# Side-chain changes in a nanobody modelled against YjcQ

The starting design was a 124-residue nanobody that sat against the YjcQ protein of Lactococcus lactis subsp. cremoris mainly through its CDR3 loop, with help from CDR1.

Target sequence: MAKDDFFYISYKILAYLYHAMKKGEKIDPGVFDPQNYRVSYPYLNDILEELKENGYIKGVSFIETKDGKLITGLSDIKITIKTRIAS

Starting nanobody: QVQLVESGGSLVQPGGSLRLSCAASGRPFSNFIMGWFRQAPGKEREFVAAISKSGGSTNYADSAKGRFTLSRDNTKNTVYLQMNSLKPDDTAVYYCAANFASYPTPREEAYYYWGQGTQVTVSS

Modelled complex:
């Protein structure tokens, strides 16, 4: 996967979360369907994990299982103060 | 935008059979893994069964193995839980759930969409 795809998807996710926060809208989990971005589930999880590790989002957790990494808490995902300042 | 609607819950005698259905709308059904969970009064919600996007892989709780069969019909956007040899311990509200994960996980915290539930009562 090219770094440009990783950055582009990250930007779209953060922009969506920022917009939803400004309008007081509930997060639609469908935004995190990997098919929206034509990527795999693990690839989208890596993007979200990167955003969390760098302090741009919170409220999600990642569980390592024998069948792969699993994301939880997407309905509670929130943009951070760091993201609001950088935008 | 995704709606899950369960149906088929009723009162049945021990040893009886019941078929639950869950109809999905709002997004392509083939993008979902689908799961069934249940909650009895005073107990935590527990995993029953889950099925892969294609229907080629299923995961069953120990309490369901050999008695319950999960299947899906992508032309009708519906999953079915066939429950046989029902016991009073199967009495619960049964919930349908959906997620975009790669495998049919038993972990309820991974499911994003939930139905309202359908009551199953097994009474002697």
């Amino acid at each position: 996967m090219a770094k440009d795809d990783f950055f582009y998807i990250s930007y779209k996710i953060l922009a969506y979360l920022y917009h939803a926060m400004k309008k007081g809208e509930k997060i639609d989990p469908g935004v995190f369907d990997p098919q929206n971005y034509r990527v795999s589930y693990p690839y989208l999880n890596d993007i979200l994990e990167e955003l969390k590790e760098n302090g741009y989002i919170k409220g999600v957790s990642f569980i390592e299982t024998k069948d792969g990494k699993l994301i939880t808490g997407l309905s509670d995902i929130k943009i951070t103060i760091k993201t609001r300042i950088a935008s | 935008q995704v709606q899950l609607v369960e149906s088929g819950g009723s009162l049945v005698q021990p040893g009886g059979s019941l078929r639950l259905s869950c109809a999905a709308s709002g997004r392509p059904f083939s993008n979902f893994i689908m799961g069934w969970f249940r909650q009895a009064p005073g107990k935590e919600r527990e995993f029953v069964a889950a099925i892969s996007k294609s229907g080629g892989s299923t995961n069953y709780a120990d309490s369901a193995k050999g008695r319950f069969t999960l299947s899906r019909d992508n032309t009708k956007n519906t999953v079915y839980l066939q429950m046989n040899s029902l016991k009073p311990d199967d009495t619960a509200v049964y919930y349908c759930a959906a997620n975009f994960a790669s495998y049919p996980t038993p972990r309820e915290e991974a499911y994003y969409y939930w139905g309202q539930g359908t009551q199953v009562t097994v009474s002697s």

All structures and outcomes were computed from models of the interface, not measured. Residues are numbered sequentially along each chain, without an antibody scheme.

The binder's Phe100, Ala101, Tyr112 and Tyr113 lay against a largely helical target surface including Pro29, Gly30, Pro34 and Tyr41. Binder Thr105, Arg107, Glu109 and Ala110 covered target strand residues Ile63, Leu70 and Thr72. In CDR1, Arg27 formed a salt bridge with target Asp28, and Asn31 hydrogen-bonded to target Asp33. Each mutant was made from, and compared with, the best design so far, called the incumbent.

## Histidine in place of Thr105

On the matter of His105, predicted binding suffered. Threonine had rested against target Leu70, and the bulkier imidazole may have fitted poorly there in this background. The mutant could not be placed reliably, and the starting design remained the incumbent.

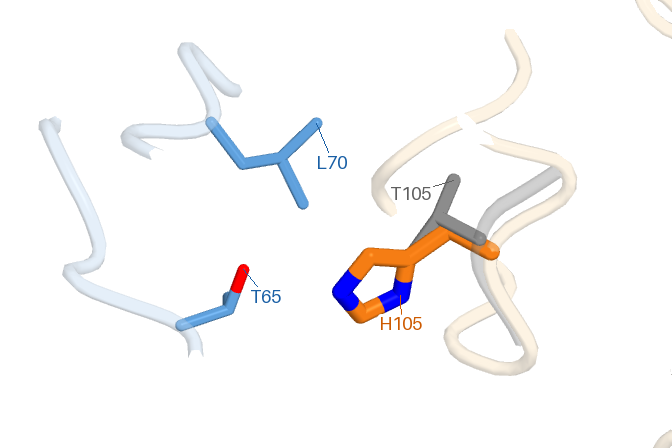
Histidine in place of Thr105 near target Thr65 and Leu70, with the old side chain gray, the new one orange and target residues blue. These views use one predicted model apiece and draw its polar contacts as dashes; a bond that most other predictions lack is treated as absent in the text.

## Leucine in place of Ser102, histidine in place of Thr105, isoleucine in place of Tyr112

Leu102, His105 and Ile112 were examined together, and predicted binding worsened. Ser102 had grazed target Tyr41 and Pro42, while Tyr112 had lain against target Pro29 and Leu74. No dependable model emerged and the mutant was dropped. Since His105 had already been unfavorable alone, this said little about its companions.

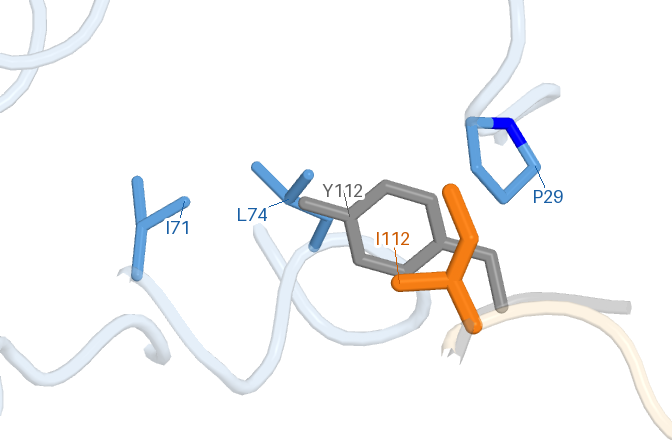
Isoleucine in place of Tyr112, with target Pro29, Ile71 and Leu74.

## Histidine in place of Thr105, tyrosine in place of Arg107, aspartate in place of Glu109

With His105, Tyr107 and Asp109 adopted, the target was predicted to be held more tightly. Tyr107 kept the arginine's contacts with target Ile63 and Leu70 and added Thr65, plausibly because a broad ring suits this mostly nonpolar patch. His105 still met target Leu70, and Asp109 target Thr72. Elsewhere, binder Arg27 moved its salt bridge from target Asp28 to Asp33 and hydrogen-bonded to Asn36, while binder Phe100 reached target Phe32. No single change could be credited, and all were carried forward.

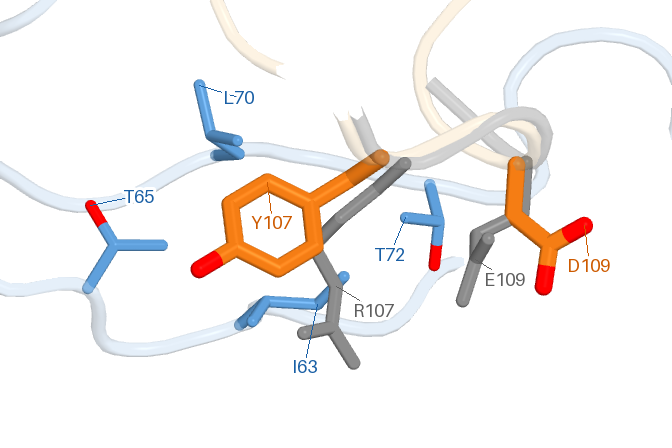
Tyrosine in place of Arg107 and aspartate in place of Glu109, with target Ile63, Thr65, Leu70 and Thr72.

## Tyrosine in place of Ala101, asparagine in place of Tyr103, glutamate in place of Asp109

For the Tyr101, Asn103 and Glu109 mutant, the prediction was much worse binding. Tyr101 kept target Tyr41 and reached Leu70 and the Asp67 backbone, but Asn103 only brushed target Asp67, giving up the old ring's packing and its hydrogen bond to Thr65. Glu109 stayed on target Thr72. CDR1 lost hydrogen bonds to target Asp33 and Asn36, suggesting that the binder had shifted. The incumbent stood.

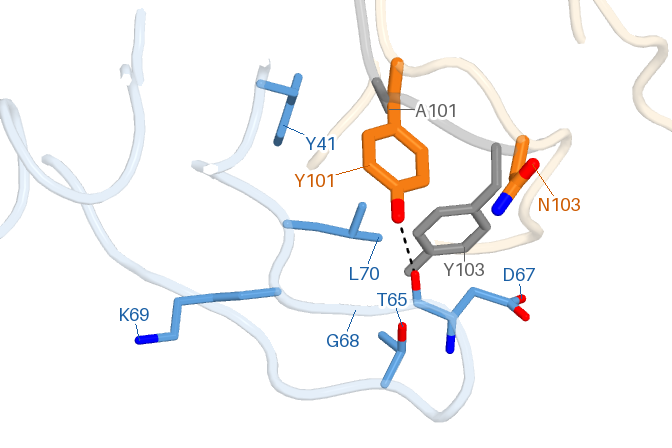
Tyrosine in place of Ala101 and asparagine in place of Tyr103, with target residues including Tyr41, Thr65, Asp67 and Leu70.

## Glutamine in place of Arg27, serine in place of Ala101, threonine in place of Tyr103

The modelled grip of the Gln27, Ser101 and Thr103 mutant loosened greatly. Neutral Gln27 lost the salt bridge to target Asp33 and made no lasting contact. Ser101 still touched target Tyr41, whereas the short Thr103 kept Asp67 but lost Thr65 and Leu70. Any of the changes might have contributed, and none was kept.

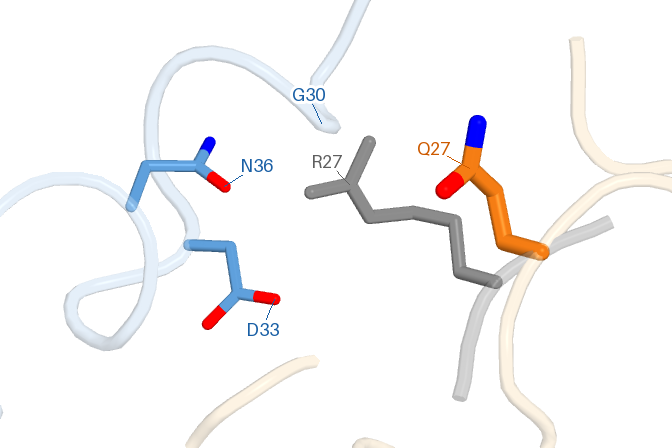
Glutamine in place of Arg27, with target Gly30, Asp33 and Asn36.

## Alanine in place of Ile33, threonine in place of His105, glutamate in place of Asp109

When the binder took on Ala33, Thr105 and Glu109, its predicted engagement was impaired, and the incumbent stayed. Binder position 33 had no stable target contact in either form, and the other two still met target Leu70 and Thr72, respectively. The contacts did not explain the decline.

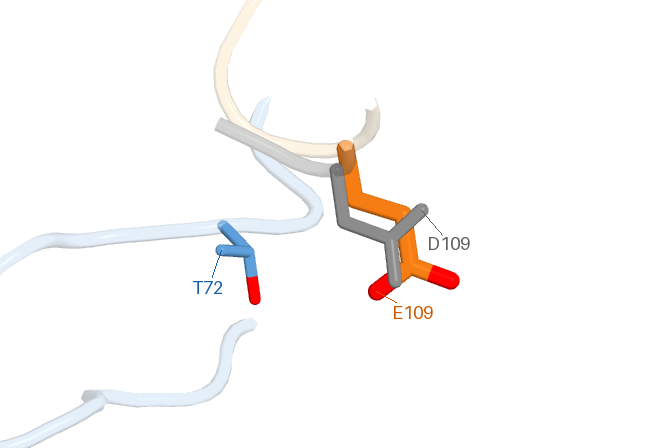
Glutamate in place of Asp109, with target Thr72.

## Leucine in place of Ala101

As for Leu101, predicted binding suffered severely. Alanine had sat against target Tyr41, but leucine met Leu70 instead. Binder Arg27 returned to target Asp28, and the CDR1 bonds to target Asp33 and Asn36 disappeared. As with tyrosine here, a larger side chain appeared to displace the binder, so alanine was retained.

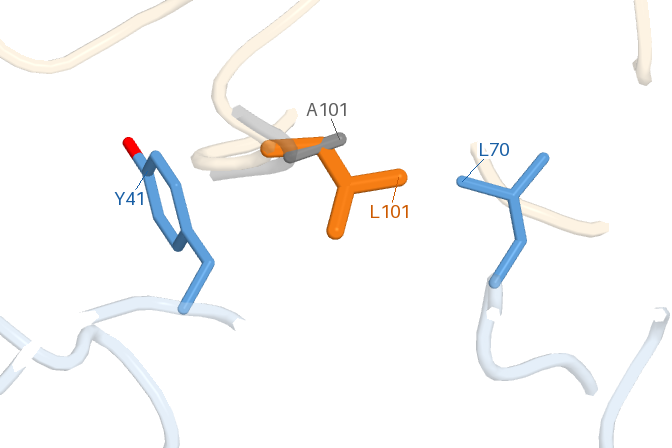
Leucine in place of Ala101, with target Tyr41 and Leu70.

## Isoleucine in place of Tyr112

Ile112 was next examined alone, and predicted binding improved. It touched target Pro29 and Leu74 just as tyrosine had. A compact aliphatic group may fit these nonpolar partners better, although the unchanged contacts could not establish this. The mutant became the incumbent.

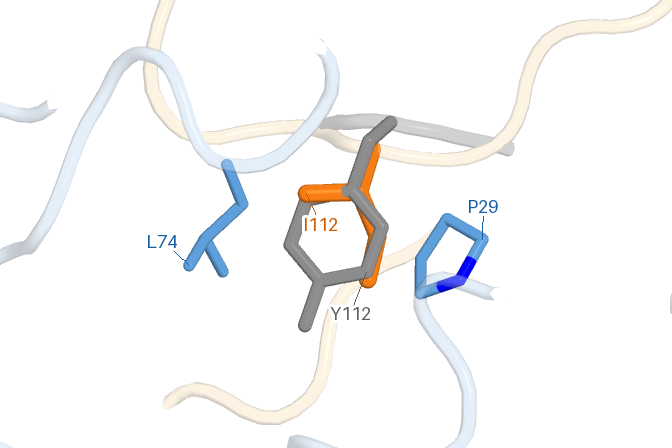
Isoleucine in place of Tyr112, with target Pro29 and Leu74.

## Lysine in place of Arg27, leucine in place of Phe100, lysine in place of Tyr107

With Lys27, Leu100 and Lys107 adopted, the target was expected to be held far more weakly. The mutant gave up the ring lying on target Gly30, Phe32, Asp33 and Pro34, and put a charge where tyrosine had covered target Ile63 and Leu70. Both were plausible costs, but its position was too uncertain to interpret. It was discarded.

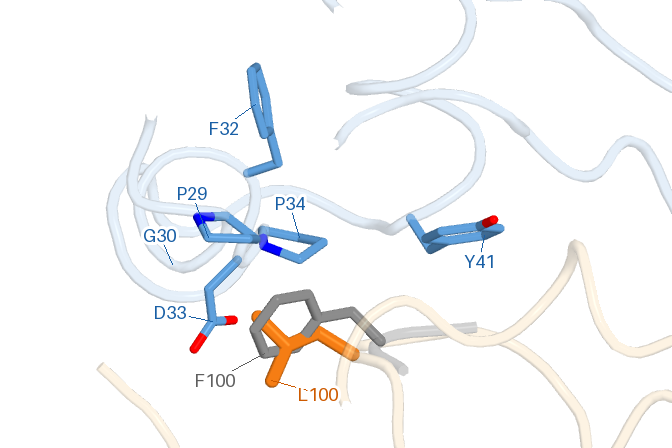
Leucine in place of Phe100, laid onto the earlier design's pose, with target residues including Phe32, Asp33 and Pro34.

## Leucine in place of Tyr107

The Leu107 mutant was predicted to bind much worse. Leucine only skimmed target Ile63 and Leu70 and lost Thr65, which binder His105 picked up. Hydrophobicity alone seemed insufficient: the site probably needed the reach that arginine had offered and tyrosine combined with a flat face. Tyrosine was retained.

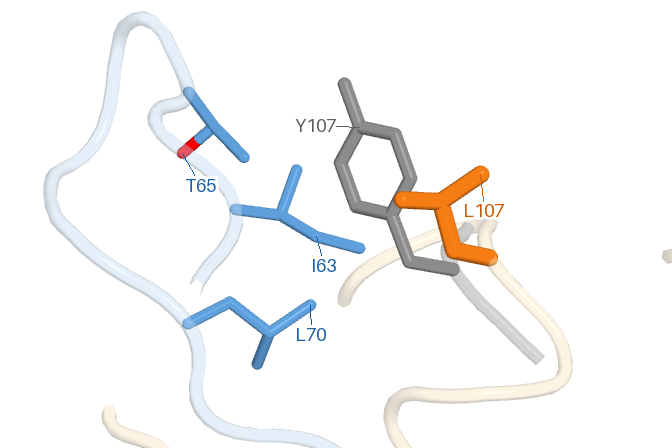
Leucine in place of Tyr107, with target Ile63, Thr65 and Leu70.

## Lysine in place of Arg27, aspartate in place of Tyr107, asparagine in place of Tyr113

The computed grip of the Lys27, Asp107 and Asn113 mutant loosened sharply, and it was set aside without a trustworthy placement. Lysine preserved the charge at binder position 27, but short polar groups were probably poor substitutes for the rings on target Leu70 and Pro29. Tyr113 had also hydrogen-bonded to the backbone of target Gly30.

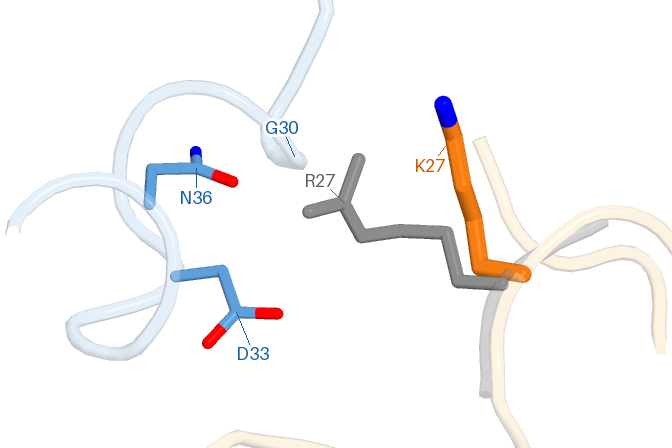
Lysine in place of Arg27, laid onto the earlier design's pose, with target Gly30, Asp33 and Asn36.

## Proline in place of Ala101, phenylalanine in place of Tyr103, valine in place of Tyr107

Once the binder took on Pro101, Phe103 and Val107, its predicted engagement was badly impaired. Proline may have constrained the loop beside target Tyr41, and valine offered even less reach than leucine. Phenylalanine preserved the ring that had met target Asp67. With no reliable model, the causes stayed unresolved, and the incumbent stood.

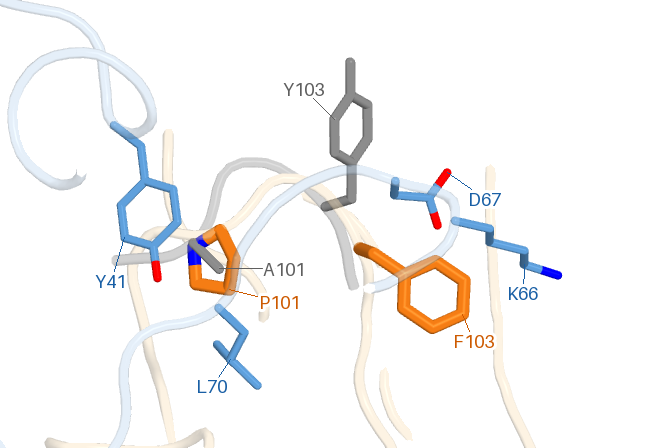
Proline in place of Ala101 and phenylalanine in place of Tyr103, with target Tyr41, Lys66, Asp67 and Leu70.

## Glutamine in place of Arg27, valine in place of Ala101, glutamate in place of Asp109

In the case of Gln27, Val101 and Glu109, predicted binding suffered heavily. Branched valine may have crowded target Tyr41, and glutamine could not form the salt bridge to target Asp33. Each altered position had featured in earlier setbacks, and no credible arrangement was found to distinguish them. Nothing was carried forward.

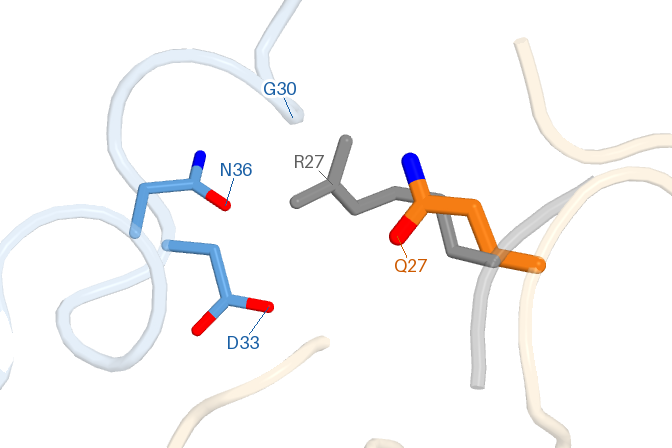
Glutamine in place of Arg27, with target Gly30, Asp33 and Asn36.

## Valine in place of Arg27, leucine in place of Phe100, aspartate in place of Tyr113

Val27, Leu100 and Asp113 were assessed together, and predicted binding worsened greatly. Besides the arginine, the mutant lacked both rings that had covered the target's Pro29 to Pro34 stretch, and Asp113 might have been repelled by nearby target Asp28. The binder's placement was uncertain, leaving these as conjectures, and the mutant was dropped.

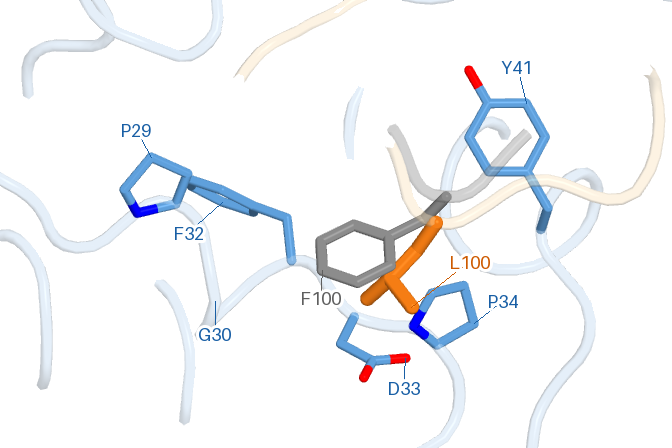
Leucine in place of Phe100, laid onto the earlier design's pose, with target residues including Pro29, Gly30, Phe32 and Pro34.

## Isoleucine in place of Arg27, asparagine in place of Ser54, leucine in place of Ser102

With Ile27, Asn54 and Leu102 adopted, the target was predicted to be held more tightly. Leu102 settled against target Tyr41 and Pro42, nonpolar rings that serine had only grazed. Ile27 lost the arginine's contacts, and position 54 in CDR2 remained without a steady partner. Binder Phe100 left target Gly30 but gained Tyr41 and Leu74, and binder Tyr113 hydrogen-bonded to target Asp28. The added packing was a likely, though not isolated, cause, and the salt bridge appeared dispensable here. This mutant became the incumbent.

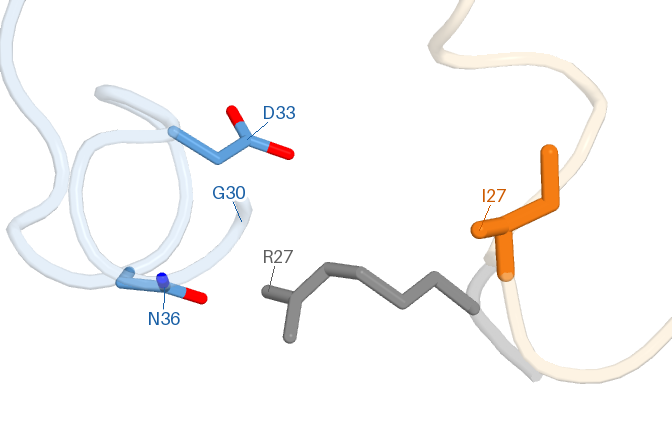
Isoleucine in place of Arg27, with target Gly30, Asp33 and Asn36.

## Asparagine in place of Phe100, methionine in place of His105, glycine in place of Asp109

The modelled grip of the Asn100, Met105 and Gly109 mutant loosened drastically. Small, polar asparagine was unlikely to replace a ring lying among target Phe32, Pro34, Tyr41 and Leu74, and glycine removed the side chain facing target Thr72. The effect of methionine near target Leu70 was unknown, as no secure placement was obtained. The incumbent was kept.

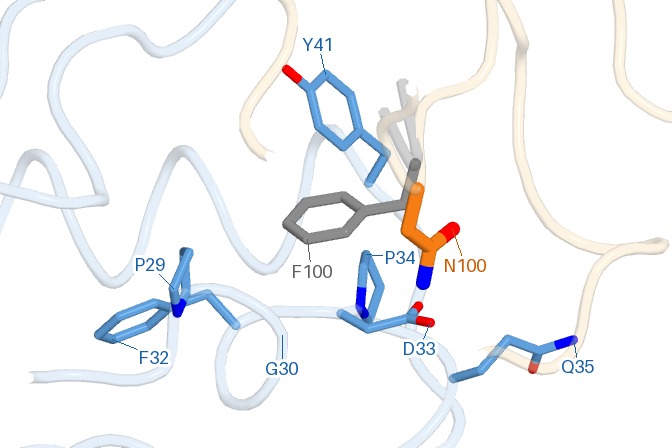
Asparagine in place of Phe100, laid onto the earlier design's pose, with target residues including Phe32, Pro34 and Tyr41.

## The resulting design and the target's preferences

The best design carried Ile27, Asn54, Leu102, His105, Tyr107, Asp109 and Ile112. It was predicted to bind far better than the starting design, with a confidently modelled interface.

Final nanobody: QVQLVESGGSLVQPGGSLRLSCAASGIPFSNFIMGWFRQAPGKEREFVAAISKNGGSTNYADSAKGRFTLSRDNTKNTVYLQMNSLKPDDTAVYYCAANFALYPHPYEDAYIYWGQGTQVTVSS

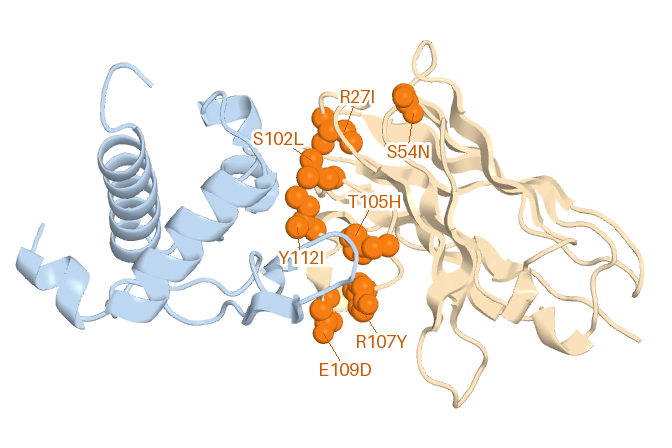
The whole final complex, with the target pale blue, the binder pale orange and side chains that differ from the start as orange spheres.

The predictions favored a CDR3 that covered the target's nonpolar surfaces with side chains of suitable size. Single changes supported a small alanine at binder position 101 against target Tyr41, a broad tyrosine at 107 across target Ile63, Thr65 and Leu70, and isoleucine at 112 against target Pro29 and Leu74.

Combined changes were less decisive, but favored keeping the binder's aromatic Phe100, Tyr103 and Tyr113 and placing leucine at 102 against target Tyr41 and Pro42. His105 and Asp109 were favorable only as part of a set. Binder Asn31 and Tyr113 supplied hydrogen bonds to target Asp33 and Asp28, and no salt bridge from position 27 was required. The predictions argued against enlarging Ala101, shortening Tyr107, or trading the interface rings at 100, 103 and 113 for smaller or charged groups.